# Fitting a minibinder to a Sel1 repeat family protein

The surface this binder covers is largely helical, with tryptophans and leucines set among polar and charged side chains. It belongs to a Sel1 repeat family protein from Idiomarinaceae, and the binder is a helical miniprotein of 79 residues. All structures here are computed rather than measured, as is every verdict on whether binding rises, falls or holds.

Target sequence, possibly one domain of the protein: MTETQQPKKMDVSRWQEALLTQLEQLEQQVEKWRAAPTKTVRGPNFWHKVAVHYYLQAAEKLKQQQMFEAAKYFRRAAMLGHPKAMSYLGQMFLQGEHLPHSPFHAYCWLTLAKLAGEQSAASALDKLTPQLTAHEINAASRLAADRFELIADASFQML

Starting binder: MSEEFQKFIEEFGKLAKEAYLIHPGSDGPDAEEGFGVTPETILNMMEEESPELKEIFPLFPRENLIRLYKLYAAIAKLE

Predicted structure:
Amino acid sequence: MTETQQPKKMDVSRWQEALLTQLEQLEQQVEKWRAAPTKTVRGPNFWHKVAVHYYLQAAEKLKQQQMFEAAKYFRRAAMLGHPKAMSYLGQMFLQGEHLPHSPFHAYCWLTLAKLAGEQSAASALDKLTPQLTAHEINAASRLAADRFELIADASFQML
Amino acid sequence: MSEEFQKFIEEFGKLAKEAYLIHPGSDGPDAEEGFGVTPETILNMMEEESPELKEIFPLFPRENLIRLYKLYAAIAKLE
């Protein structure tokens, strides 16, 4: 009697069933962790480490003159609350040499950098503000507030 | 289940957690938050990085792989 394994057709059915079981188990695990009244903070503050990692990658891309790649990493770090990354990204939008020139996006990121304590952002905002209409300032400030809410939530989840 | 499925889950979970740490907005529906990196983007990147995952992914509805990624991203977020 030969016990030849069925080829891919049997594997497909078993694999699909196994994945559904895994999804249910992971969903229960995640729900249990979210419902815990006293979460155990596990491991290091990953999001701080990730923010620093992205910032360092951006700095390395700057050294290599890869300005578009640097901006991508700066934005990733900025969305995790890295103040210097916010300031760099804002300056890059303002200069427009390797990113589209956007005083609007520059105002948004420099506002966030200022809130995070970067003094150079305040000086840049003072120079930028007269170049924008009141409507543009209001819109950019609203976008900055929306991003602040997202950044704050991510930072709390790191703790 | 089989050793092969366990190895798939372990490799998927490892790559998913690494991808979330590199792209922490990619688990949400808002492409702006991920700079255009979405769960679908992450799955494509996994296929490029792992020939084994690329061969296995077609066995599943794409929607279920996206669910799996989002769950590992949630685990990385909560750890």

Each trial mutates the best binder so far, called the template, and is compared with it.

## The end of helix 1 and the long loop

What happens with H23K and F35Y, both in the binder's long loop? H23 has no lasting contact with the target, and F35 only grazes the target's M79.

The pair is computed to be about neutral, so the template stays. K23 brushes the target's Y73, and Y35 rests against its R76. The loop seems to have room for an added hydroxyl.

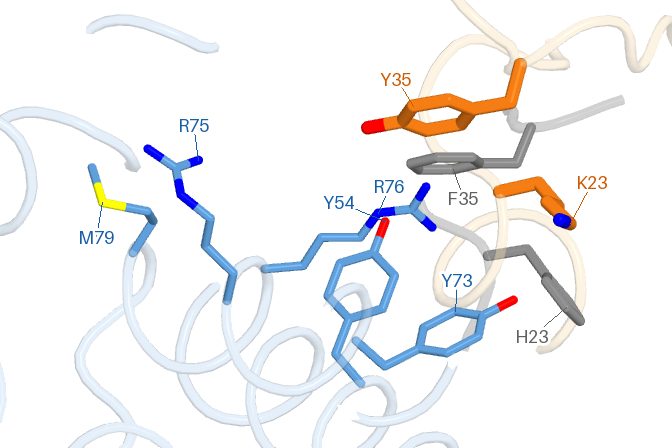
F35Y and H23K near the target's Y73, R76 and M79, with old side chains in gray, new ones in orange and target residues in blue. Only one of the repeated predictions is pictured each time, with dashes for its possible hydrogen bonds; the description keeps to bonds found in a majority of the models.

How does the binder respond to L21I with F35H? L21, on helix 1, lies against the target's W47 and V50, while F35 skims its M79.

Predicted binding hardly moves, and neither mutation is kept. I21 holds on to the target's W47 and trades V50 for L80, while H35 meets its L150. Swapping leucine for its isomer plausibly preserves the hydrophobic fit.

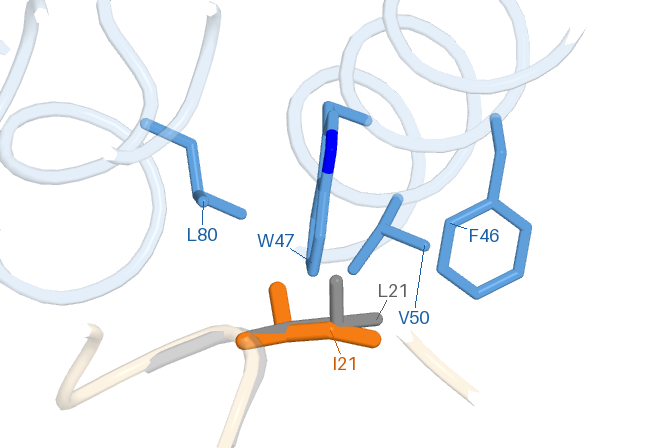
L21I beside the target's W47, V50 and L80, with the old binder laid onto the new pose.

What about methionine at two sites, I22M and L59M? The binder's I22 sits against the target's Y54. L59, on helix 3, touches the target's W15 and makes a backbone hydrogen bond to its Q16.

The change is computed to be favorable, and both mutations enter the template. M59 keeps the old contacts and adds the target's V12, whereas M22 only grazes its Y54 and R76. The binder's M1 loses the target's R14. Methionine's longer reach at 59 is a likely contributor, though the pair is tested together.

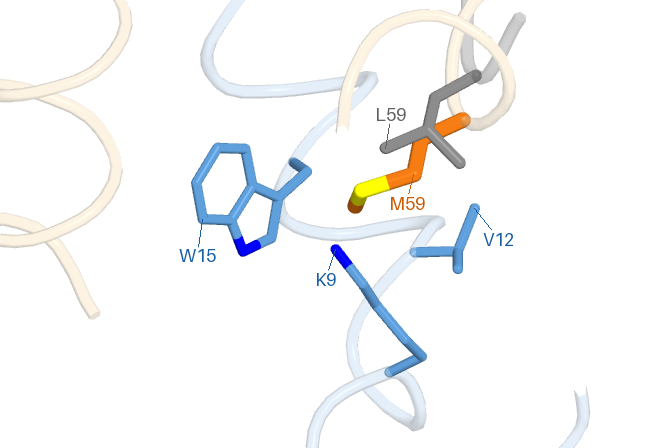
L59M beside the target's K9, V12 and W15.

## Around the target's W15 and L19

What follows from F35M and F60W? In the new template F35 makes no steady contact, while F60, just past helix 3, nestles against the target's W15, Q16 and L19.

This combination is computed to be strongly unfavorable and is dropped. No reliable bound structure emerges. Tryptophan may be too bulky for the space phenylalanine fills at 60, although F35M could share the blame.

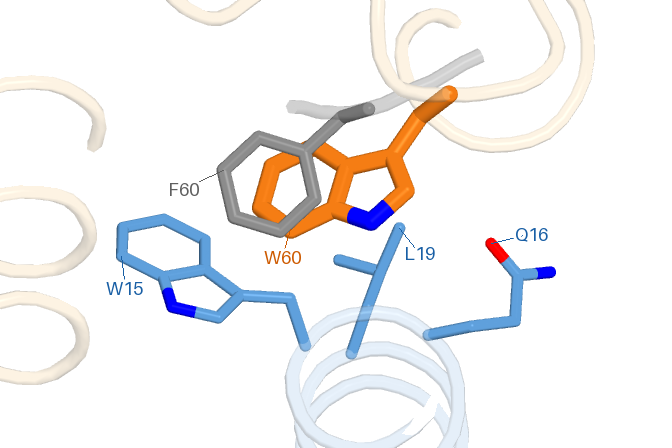
F60W beside the target's W15, Q16 and L19.

Where do F5H, Y72Q and K77E lead? The binder's F5 spans the target's W15, A18, L19 and Q22. On helix 4, Y72 leans on the target's L26, and K77 lightly touches its R42 and W47.

The three together are computed to be roughly neutral, leaving the template unchanged. The binder shifts position: H5 retains the target's W15 and A18, Q72 just reaches its L26, and E77 meets its F46 and forms a hydrogen bond with its G43, backbone to backbone. Histidine's flat ring may partly stand in for phenylalanine, with the new contacts at 77 offsetting losses.

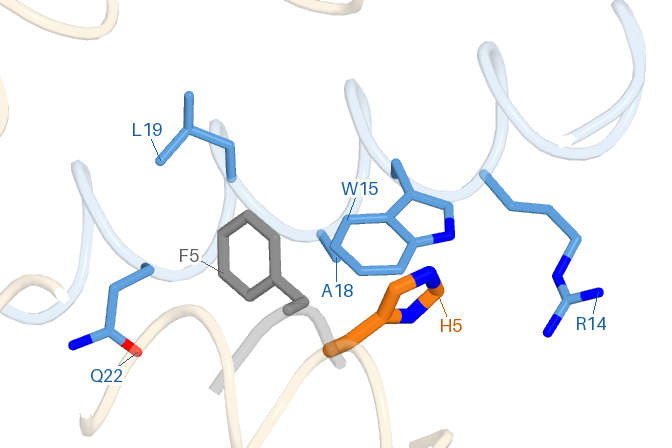
F5H among the target's W15, A18, L19 and Q22.

What comes of F5L with F35I? The binder's F5 covers the target's W15, A18, L19 and Q22, and F35 has no settled partner.

The result is computed to be unfavorable, and the pair is set aside. The variant cannot be placed on the target with confidence. Both mutations keep hydrophobic character but remove a ring, so shape may matter at one site or both.

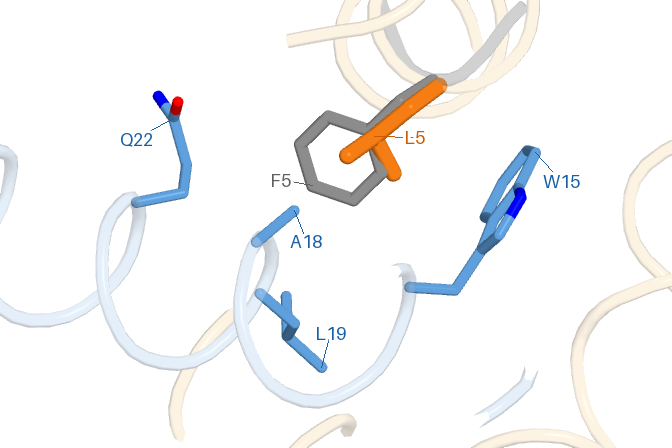
F5L near the target's W15, A18, L19 and Q22, with the variant laid onto the earlier pose.

How do the charged mutations F5D and L21R fare? F5 occupies the patch around the target's W15 and L19, while L21 now only skims its V50 and Y54.

They are computed to be highly unfavorable, and the template stands. The binding geometry becomes uncertain. Aspartate would probably lose water against a mostly nonpolar patch without gaining a charged partner, and arginine at 21 may suit its surroundings no better.

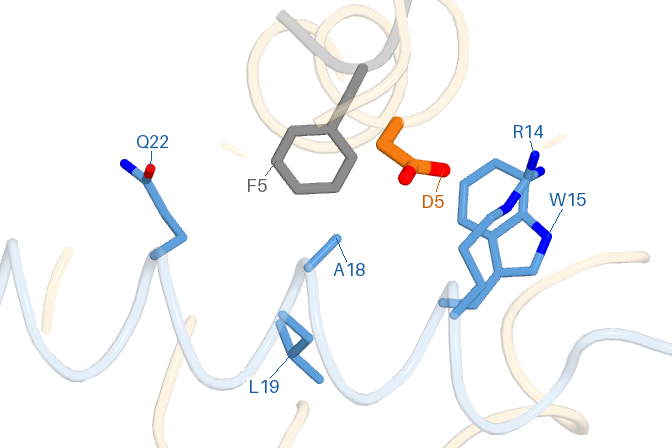
F5D beside the target's W15, A18, L19 and Q22.

## Helix 4 and the flanking contacts

What is the effect of H23F and E79Q? The binder's H23 brushes the target's R76. Its terminal E79 lies against the target's W33 and R42, forming a salt bridge with the latter.

This trial is computed to be unfavorable, so neither mutation carries forward. The binder moves, F23 settles on the target's P100 and H105, and Q79 keeps only a faint touch on its W33. The lost salt bridge or a new hydrophobic preference in the loop could be responsible.

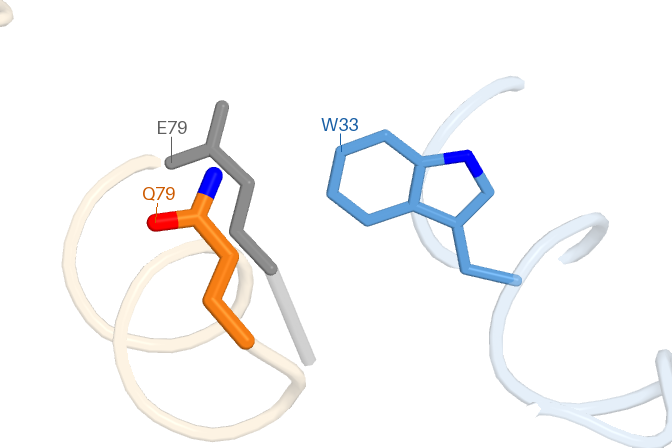
E79Q near the target's W33, with the old binder laid onto the new pose.

What do F60N and L68F do? The binder's F60 contacts the target's W15, Q16 and L19, and L68 fits against its L19 and L23.

The outcome is computed to be very unfavorable, and both are discarded. No trustworthy complex is predicted. Asparagine likely leaves nonpolar surface uncovered, while a ring at 68 may crowd the target's leucines.

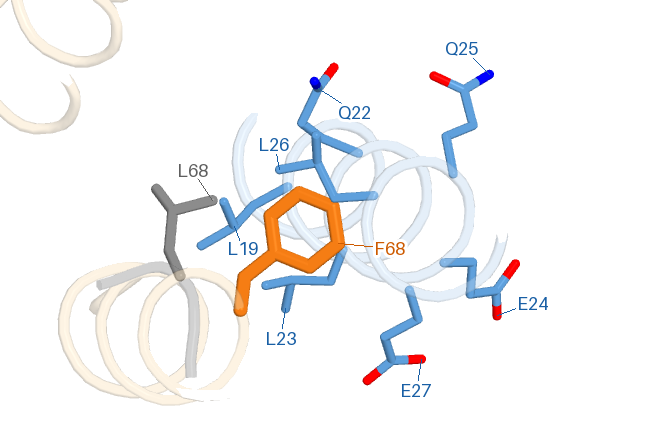
L68F beside the target's L19, L23 and L26, with the variant laid onto the earlier pose.

How does the interface take L21Q, E55K and L78K? L21 grazes the target's V50 and Y54, E55 grazes its E3 and K8, and L78 rests on its W33 and R34.

A large unfavorable change is computed, and the template is retained. The model finds no convincing arrangement. Lysine at 78 might be repelled by the target's R34, but the polar residue at 21 and the reversed charge at 55 are also suspects.

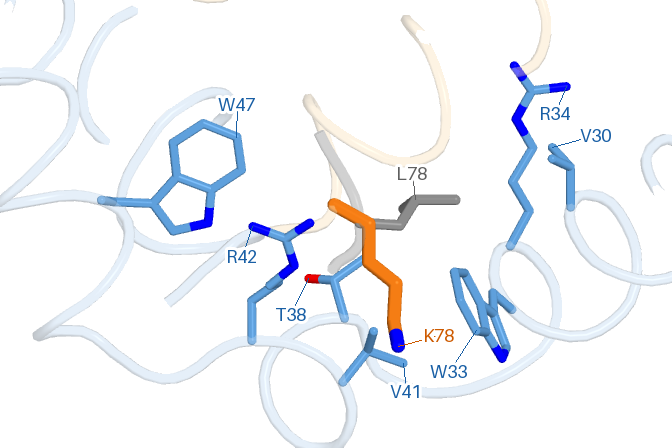
L78K near the target's W33, R34 and R42, with the variant laid onto the earlier pose.

## Helix 1 and its neighbors

What results from F5A with I9M? The binder's F5 lies across the target's W15, A18, L19 and Q22, and I9, a turn along the helix, also touches that Q22.

The pair is computed to be sharply unfavorable and is not adopted. It yields no dependable pose. Alanine probably leaves a gap that methionine at 9 cannot fill. Among the replacements for F5, only histidine appears in a variant that holds level, which suggests a preference for a ring.

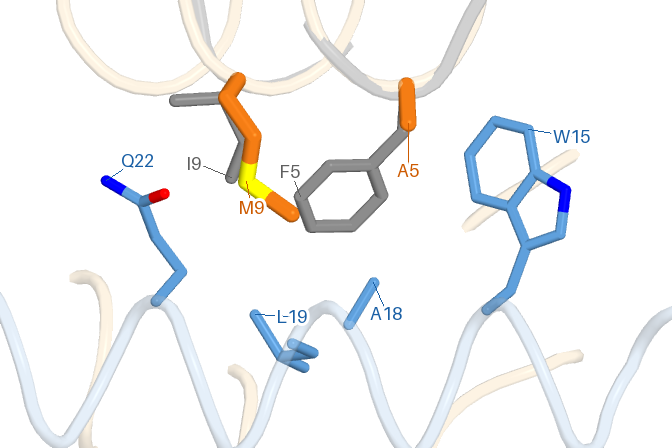
F5A and I9M near the target's W15, A18, L19 and Q22, with the variant laid onto the earlier pose.

What if serine goes in twice, as M22S and E55S? M22 makes glancing contact with the target's Y54 and R76, as E55 does with its E3 and K8.

The computed effect is neutral, with no change of template. S22 brushes the target's H53, and S55 has no consistent contact. Neither old side chain seems essential, which hints that L59M drives the earlier gain.

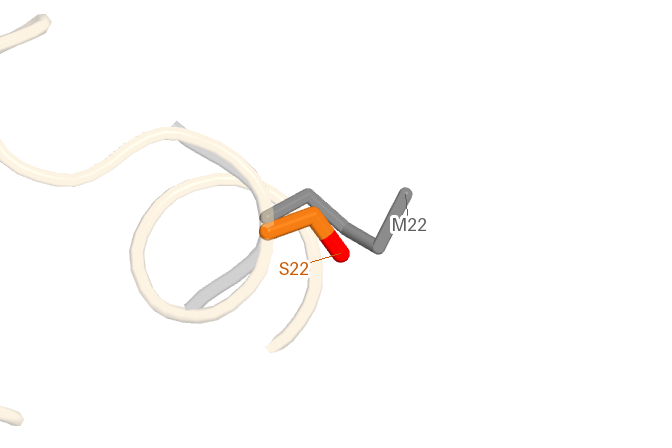
M22S with the old binder laid onto the new pose and no target residue close enough to be drawn.

How do M22I, H23F and N64Q work out? M22 skims the target's Y54 and R76, H23 skims that same arginine, and N64 on helix 4 touches the target's L23.

The set is computed to be unfavorable and goes no further. Its placement on the target is unclear, so contacts offer no explanation. Both trials containing H23F lose ground, which casts suspicion on it without isolating it.

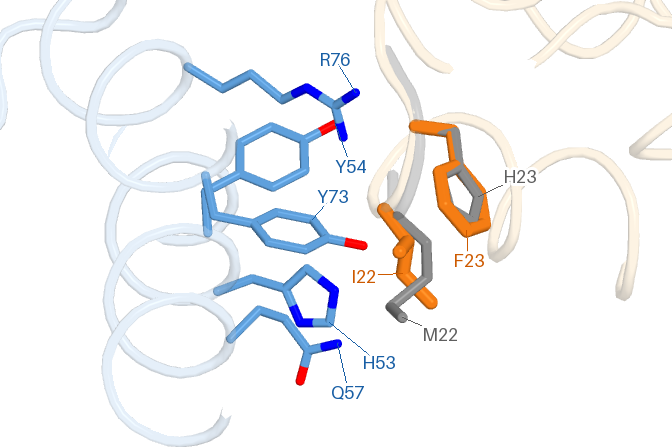
M22I and H23F near the target's Y54, Y73 and R76, with the variant laid onto the earlier pose.

## Along helices 3 and 4

What happens with H23S, M59L and A74E? H23 lightly touches the target's R76. M59 contacts its V12 and W15, with a backbone hydrogen bond to its Q16, and A74 faces its V30.

Computed binding changes unfavorably, so the template holds. In a shifted pose, S23 has no stable contact and L59 loses the target's V12. E74 stays against the target's V30 and forms a salt bridge with its R34, and the binder's M1 regains the target's R14. These additions apparently fail to compensate, consistent with a useful role for methionine at 59.

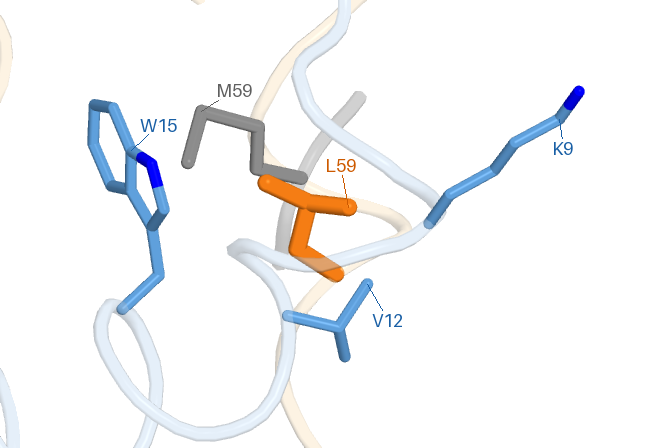
M59L beside the target's K9, V12 and W15.

What do P61K, N64Y and E79Q bring? P61 grazes the target's Q16, N64 touches its L23, and E79 contacts its W33 and forms a salt bridge with its R42.

The trio is computed to be strongly favorable and becomes the template. Y64 covers the target's L20 as well as L23, K61 still only grazes its Q16, and Q79 keeps its W33 without the salt bridge. Farther away, the binder's F35 now meets the target's A71, R75 and L99. Tyrosine's broad ring over two leucines is a plausible cause, though no mutation is isolated. The salt bridge appears dispensable here.

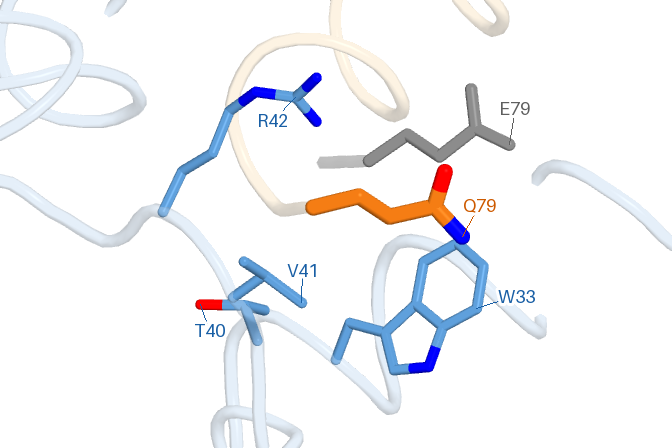
E79Q beside the target's W33, T40, V41 and R42.

How do E18K and L78A play out? E18, on helix 1, has no regular contact with the target, while L78 lies against its W33 and R34.

This change is computed to be favorable, and both mutations join the template. K18 likewise has no steady partner. A78 keeps the target's W33 but gives up its R34, and the binder's A76 gains a backbone hydrogen bond to the target's W47. A smaller side chain may let helix 4 settle closer, though the contacts cannot reveal what E18K contributes.

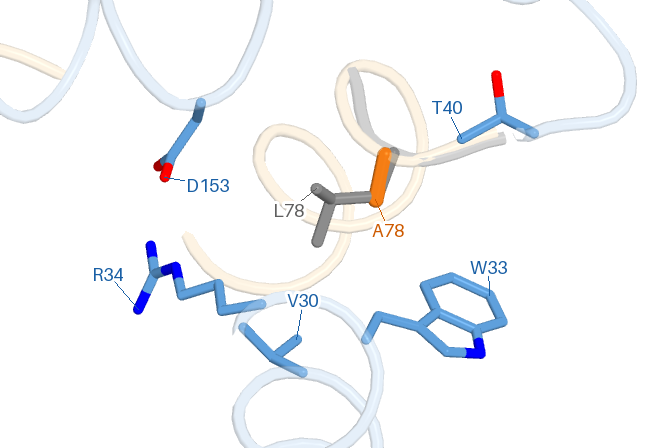
L78A near the target's V30, W33 and R34.

## What this target wants

The best design carries E18K, I22M, L59M, P61K, N64Y, L78A and E79Q. It is predicted to bind far better than the start, with a confidently modelled interface.

Final binder: MSEEFQKFIEEFGKLAKKAYLMHPGSDGPDAEEGFGVTPETILNMMEEESPELKEIFPMFKREYLIRLYKLYAAIAKAQ

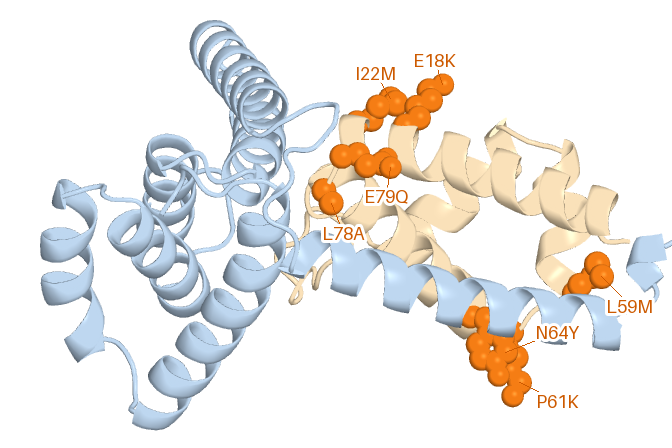
The final complex, with the target in pale blue, the binder in pale orange and side chains that differ from the start as orange spheres.

The predictions favor hydrophobic cover along the target's helix from V12 to W33. The binder supplies phenylalanines at 5 and 60 around the target's W15 and L19, methionine at 59 for V12, tyrosine at 64 for L20 and L23, leucines at 68 and 71 along the same face, and alanine at 78 beside W33.

Elsewhere in the final model, the binder's Y20 and L21 lie on the target's W47, and its F35 sits among the target's F68, L89 and F93. Untested by mutation, the binder's R67 pairs with the target's E27, and its E33 with the target's R75 and R147.

Since mutations come in groups, the cautions are inferences. The predictions favor keeping rings at binder positions 5 and 35 and a nonpolar side chain at 21, while avoiding tryptophan or asparagine at 60, phenylalanine at 23 or 68, and lysine at 78.